We start with a 92-residue minibinder that sits with its beta sheet against a helix of its target, a DUF1659 domain-containing protein from Selenomonadaceae. Nothing here is measured: the structures are predictions, and every statement about binding is inferred from them.

The target sequence is: MARKDATSKVTLKVITGVGADGKTVYKNRTISGIAATLTDADALAVGRGFGALQKHGLSLVTRTDTAVLED

The starting design is: SPSDEILPYLVEPVVSVRDRRDPSRVGYLVYFRAPNDDGELEKGAIFISSEGRPSFYSEDDLPSLDDFEILSPADPDAVLRLIGLKLKEENQ

On the sheet, the binder's Phe32, Ala34 and Phe56 meet the target helix around Phe50. Near the binder's N terminus, Asp4 and Ile6 pair backbone to backbone with target Thr30, while Ile83 does the same with target Ala35. The binder loop carrying Asp37 and Asp38 reaches target Gln54, Lys55 and His56. We compare each variant with the parent sequence, meaning the best design up to that point.

Let's begin with S3F+I83K. The binder's Ser3 makes a backbone hydrogen bond to target Arg29, and Ile83, in a helix, rests against target Leu38. The calculation strongly disfavors this variant, and it cannot be placed reliably on the target. A charged lysine may suit the leucine's greasy surface poorly, though the new phenylalanine could also be responsible.

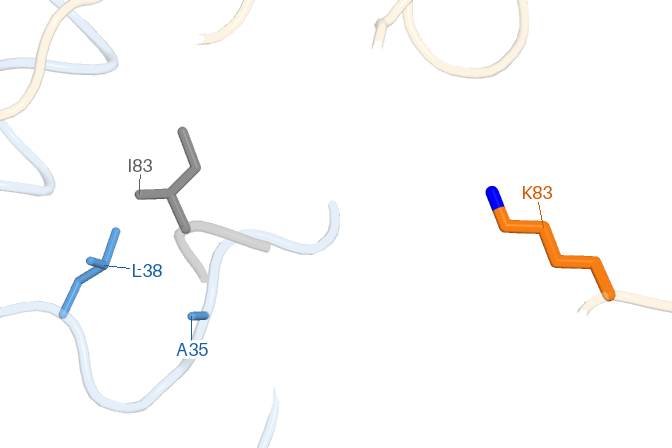
I83K laid onto the parent's pose near target Ala35 and Leu38, with the old side chain gray, the new one orange and target residues blue. Here and below, any dashes link polar atoms that lie close in one sampled model; a bond that most other predictions lack is treated as absent in the text.

Now take R53D+G84Y. The binder's Arg53, on a strand, lies against target Asp42, and Gly84, in a loop, grazes the target from Ser32 to Ala35. The result is a large predicted loss, with no dependable docking. Both mutations are suspects: one sets an acid beside an acid, and the other puts a ring where there may be little room.

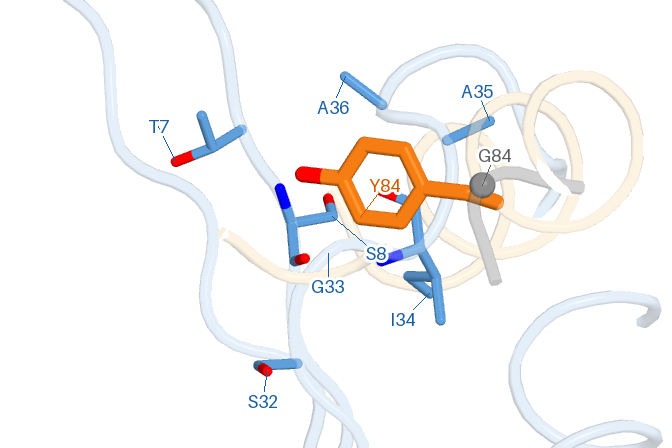
G84Y laid onto the parent's pose, with target Ser32 through Ala36 nearby.

G84Q+K86R changes that same glycine along with Lys86, which leans on target Ser32. This too is strongly disfavored, and the binder finds no clear placement. Since lysine to arginine keeps the charge, the added bulk at position 84 seems the likelier cause, but the pair cannot establish that.

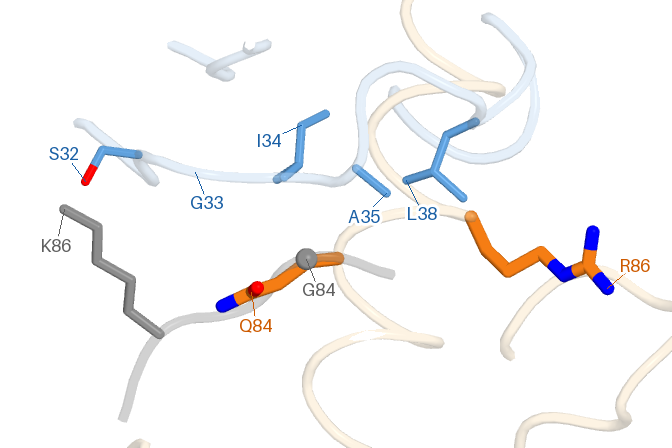
G84Q+K86R laid onto the parent's pose beside target Ser32 through Ala35 and Leu38.

Consider E42Q, on a binder strand where Glu42 touches target Leu53. The calculation favors it, so it becomes the parent sequence. Gln42 touches the same leucine, and the contacts alone don't explain the gain. Plausibly, a neutral amide is easier to hold against a hydrophobic side chain than a carboxylate, which prefers water.

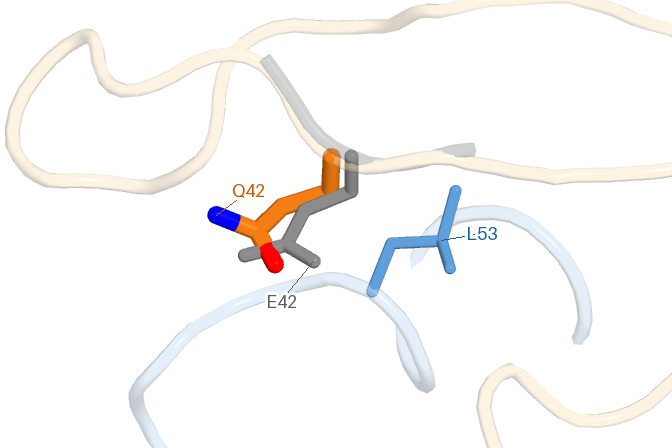
E42Q next to target Leu53.

On that background comes S16A+E59P. The binder's Ser16, on a strand, has no lasting contact with the target, while Glu59, in a loop, also touches target Leu53. Here we get a large predicted gain, and both mutations are carried forward. Ala16 stays off the interface, but Pro59 covers target Ala52 as well as Leu53. Proline may provide a nonpolar surface and a stiffer loop, although alanine could contribute through the binder's fold.

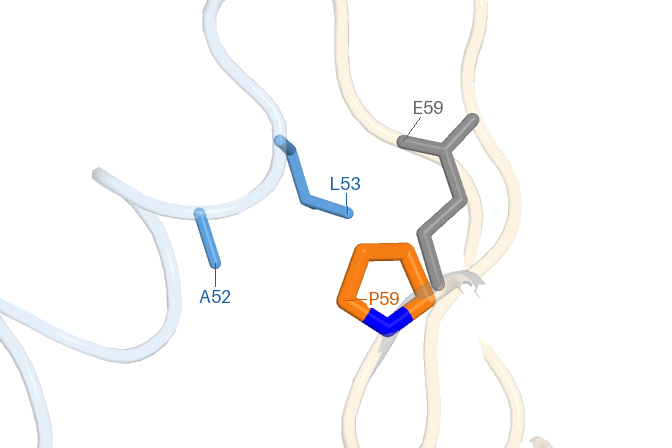
E59P beside target Ala52 and Leu53.

In E5L+F56Y, the binder's Glu5 hydrogen-bonds to target Ser32, and Phe56 lies across target Ala45, Val46, Gly49 and Phe50. The calculation comes down heavily against the pair and gives no trustworthy arrangement of the complex. Leucine cannot make the side-chain hydrogen bond, and tyrosine brings a hydroxyl to a nonpolar patch. Either might be costly.

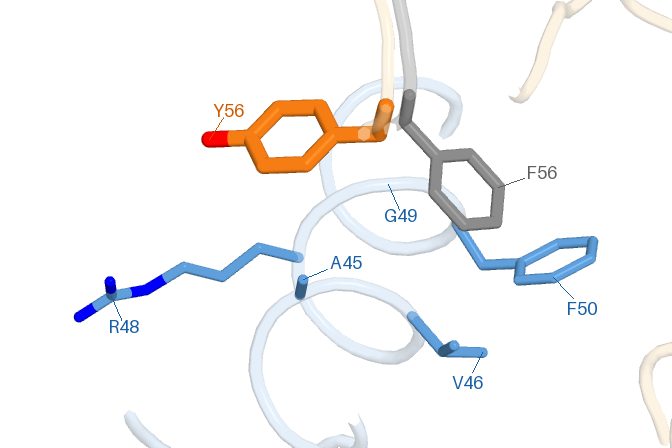
F56Y among target Ala45, Val46, Arg48, Gly49 and Phe50.

Next is D37P+I83L. The binder's Asp37 hydrogen-bonds to target Gln54 through its own backbone and also bonds to Lys55 and His56, while Ile83 contacts target Ala35 and Leu38. This is a predicted loss. Pro37 gives up those bonds and touches only target Arg29, and Leu83 keeps the backbone pairing but leaves Leu38. Proline's lack of a backbone NH may matter, though both sites lose something.

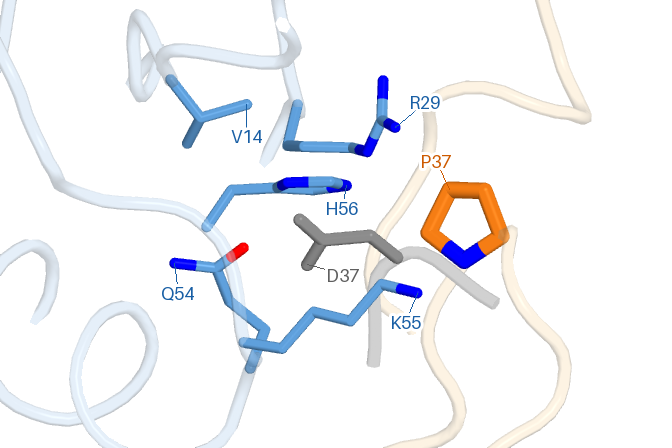
D37P near target Arg29, Gln54, Lys55 and His56.

P59E+N91D replaces the proline lying on target Ala52 and Leu53, together with the binder's Asn91, which has no steady partner. The variant is disfavored. The restored Glu59 touches Leu53 but misses Ala52, and Asp91 stays clear of the target. That supports a role for proline in the earlier gain, without isolating it.

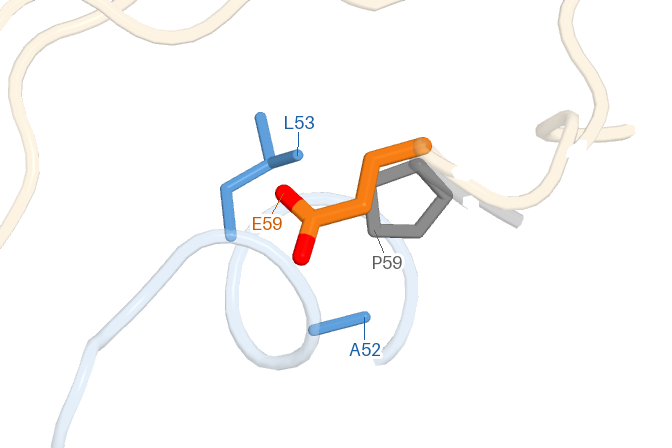
P59E with target Ala52 and Leu53.

With P2D we move to the binder's N-terminal tip, where Pro2 makes no regular contact. The prediction is essentially unchanged, and we keep the parent sequence. Asp2 just brushes target Lys27, while the binder's Ile6 and Asn36 lose contact with target Ile31 and Gln54, respectively. A fleeting meeting of opposite charges probably offers little.

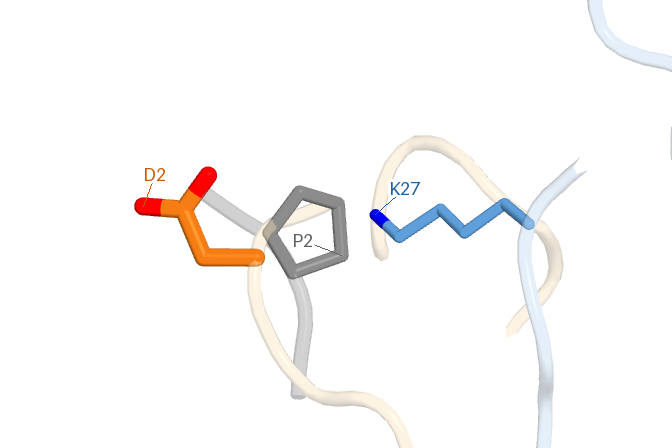
P2D near target Lys27.

What about I6P+D38P? The binder's Ile6 nestles among target Arg29, Ile31 and Phe50 while pairing with Thr30, and Asp38 forms a salt bridge with target Lys55. A large predicted loss follows, leaving the binder's position uncertain. Proline at 6 could disrupt the backbone pairing, and proline at 38 removes the charge, so we cannot assign the damage to one.

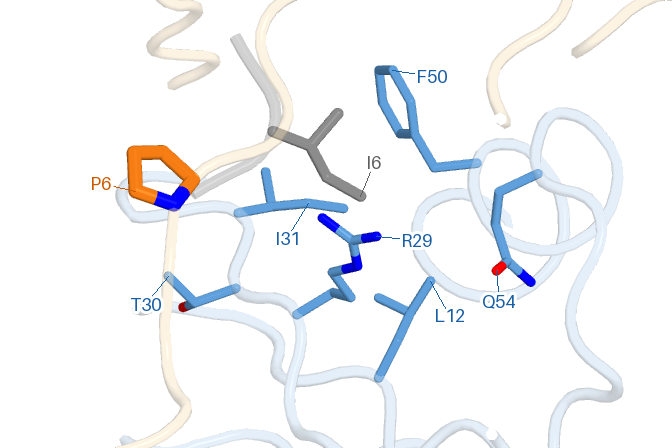
I6P among target Arg29, Thr30, Ile31 and Phe50.

F32Y+L85A involves the binder's Phe32, which contacts target Phe50 and Leu53, and its Leu85, which also contacts that Phe50. The calculation strongly disfavors the combination, and no convincing complex emerges. One mutation adds polarity and the other removes hydrophobic bulk, so either could loosen the cluster around the target's ring.

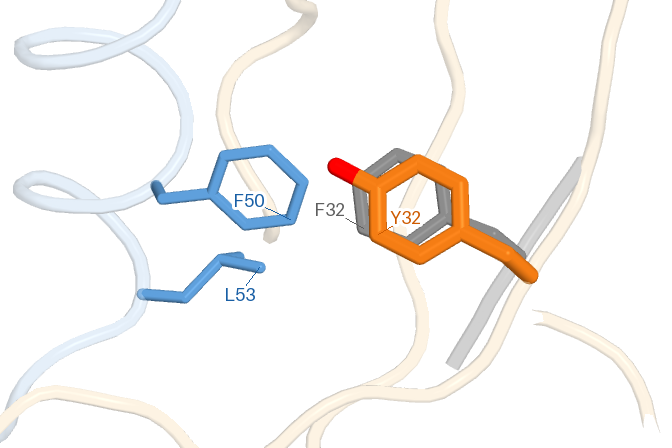
F32Y laid onto the parent's pose beside target Phe50 and Leu53.

E5K+F56L returns to the glutamate bonded to target Ser32 and the phenylalanine spanning the target helix. The predicted loss is large. Lys5 lacks the Ser32 bond, making a backbone bond to target Arg29 instead. Leu56 no longer reaches target Ala45, and the binder's Ala34 slips off target Phe50. Phenylalanine may fit this shallow surface best, but both variants at 56 also change position 5.

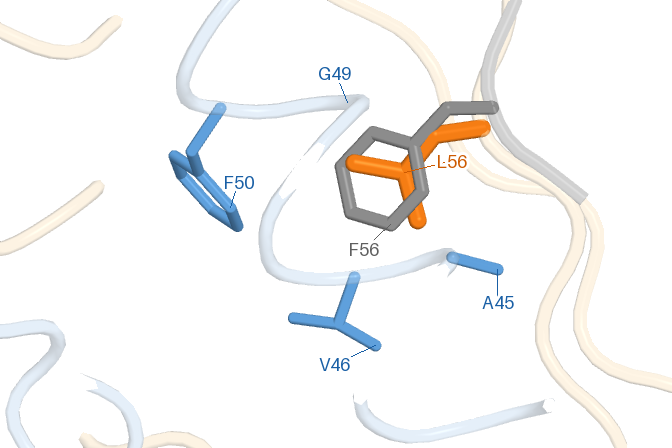
F56L against target Ala45, Val46, Gly49 and Phe50.

Now G84L, by itself, at the binder glycine that skims target Gly33, Ile34 and Ala35. It is strongly disfavored, with no reliable binding mode, and this time a single mutation is responsible. Together with the tyrosine and glutamine variants, it suggests that the chain passes too close for a large side chain, or needs a backbone shape that glycine adopts easily.

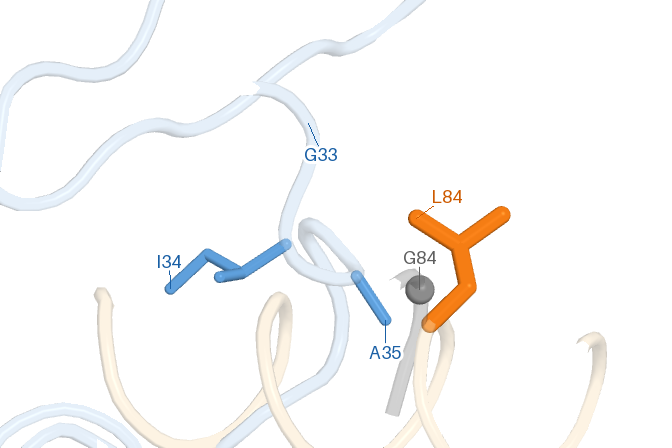
G84L laid onto the parent's pose near target Gly33, Ile34 and Ala35.

A34G removes the methyl group with which the binder's Ala34 touches target Phe50. That brings a predicted loss. Gly34 holds no contact, and the neighboring loop shifts, with the binder's Asp37 gaining a salt bridge to target Arg29 but losing its backbone bond to Gln54. The methyl probably fills a small space and helps steady the strand.

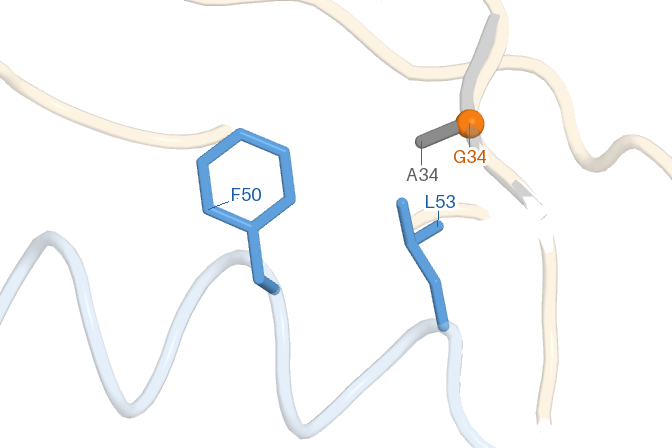
A34G near target Phe50 and Leu53.

D37E+E40D lengthens the binder aspartate at target Gln54, Lys55 and His56, and shortens Glu40, a strand residue without a regular target partner. The pair is favored by the calculation and becomes the parent sequence. Glu37 keeps the hydrogen bonds, adds one to the His56 backbone and reaches target Val14, while Asp40 stays off the interface. The binder's Gly84 now pairs with the backbone of target Ile34. The gain may reflect better overall seating, and neither mutation can claim it alone.

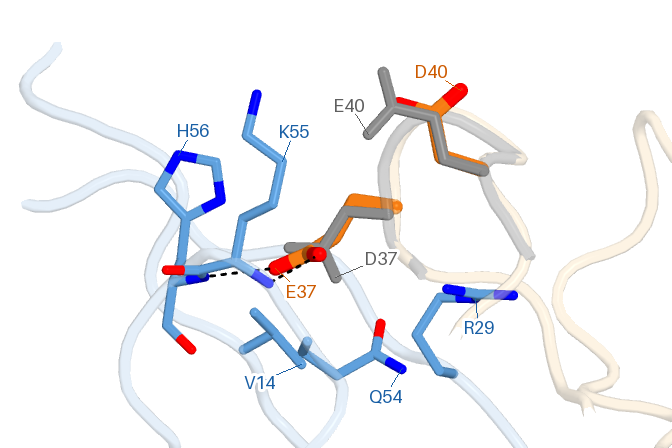
D37E with target Val14, Gln54, Lys55 and His56.

Then we have E37Q+K43F, changing that new glutamate and the binder's Lys43, which lightly touches target Leu53. The calculation shows a large loss. Gln37 stays against the target loop but loses Val14 and its hydrogen bonds to Gln54 and His56, and the Gly84 pairing disappears. Phe43 hardly engages the leucine. A displaced loop or a strand disturbed by the new ring could be the cause.

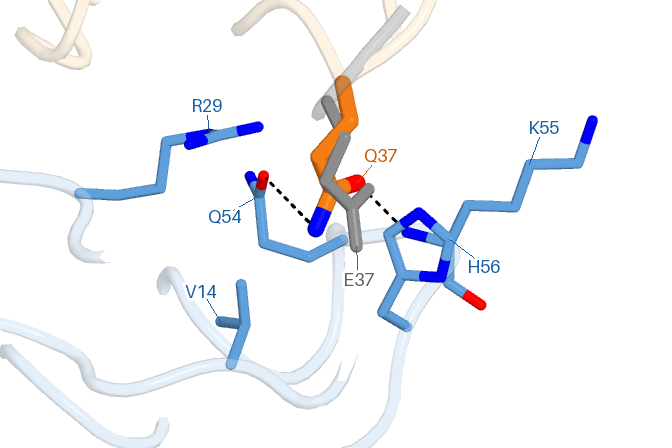
E37Q near target Val14, Gln54, Lys55 and His56.

E37A trims away the side chain that reaches target Val14, Lys55 and His56. The calculation finds little difference, and the parent sequence stays. Ala37 makes backbone bonds to target Gln54 and Lys27, while the binder's Asp38 trades its salt bridge with target Lys55 for a hydrogen bond to His56. So charge at 37 appears dispensable. The backbone bond to Gln54 may matter more, since aspartate, glutamate and alanine can keep it, whereas the proline and glutamine variants lose it.

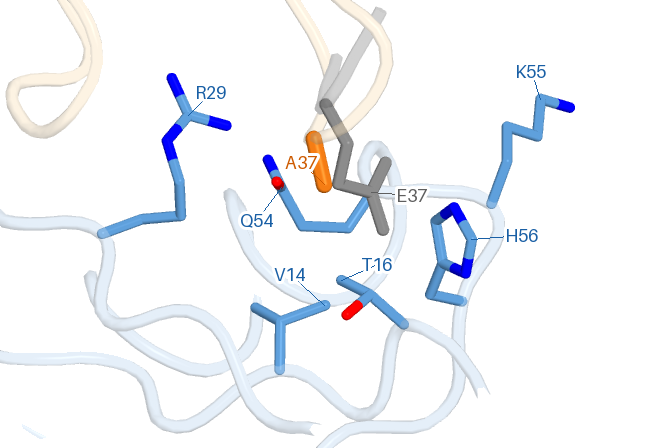
E37A near target Val14, Gln54, Lys55 and His56.

The best design, then, carries S16A+D37E+E40D+E42Q+E59P. It represents a large predicted gain over the start, and its interface is modelled with confidence.

Its sequence is: SPSDEILPYLVEPVVAVRDRRDPSRVGYLVYFRAPNEDGDLQKGAIFISSEGRPSFYSPDDLPSLDDFEILSPADPDAVLRLIGLKLKEENQ

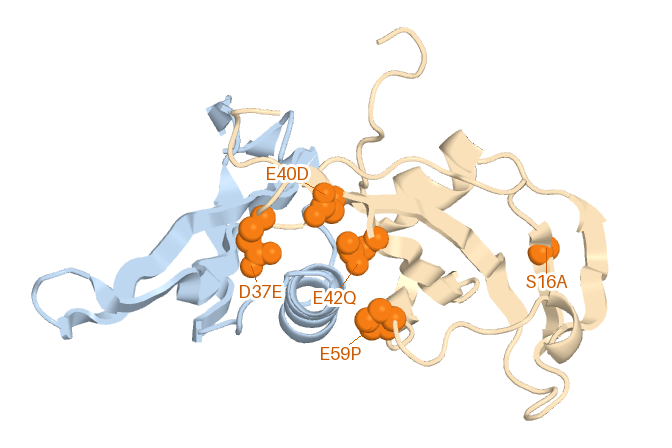
The final complex, with the target pale blue, the binder pale orange and side chains that differ from the start as orange spheres.

So what does this target want? The predictions favor nonpolar cover for its helix. Binder Ile6, Pro8, Phe32, Ala34 and Leu85 surround target Phe50, and Phe56 lies over target Gly49. Beside target Leu53, they favor uncharged residues, glutamine at binder position 42 and probably proline at 59.

Around that core, they favor close backbone contact: binder Asp4 and Ile6 with target Thr30, Ile83 with target Ala35, and Gly84 with target Ile34. The best design also keeps Glu5 at target Ser32 and Arg53 opposite target Asp42. At binder position 37, glutamate and alanine do about equally well, both with a backbone bond to target Gln54.

The clearest things to avoid are a bulky residue at binder position 84 and glycine at 34. Tyrosine at 32 or 56, a smaller residue at 56 or 85, and proline at 6, 37 or 38 also accompany predicted losses, but each of those warnings rests on paired mutations.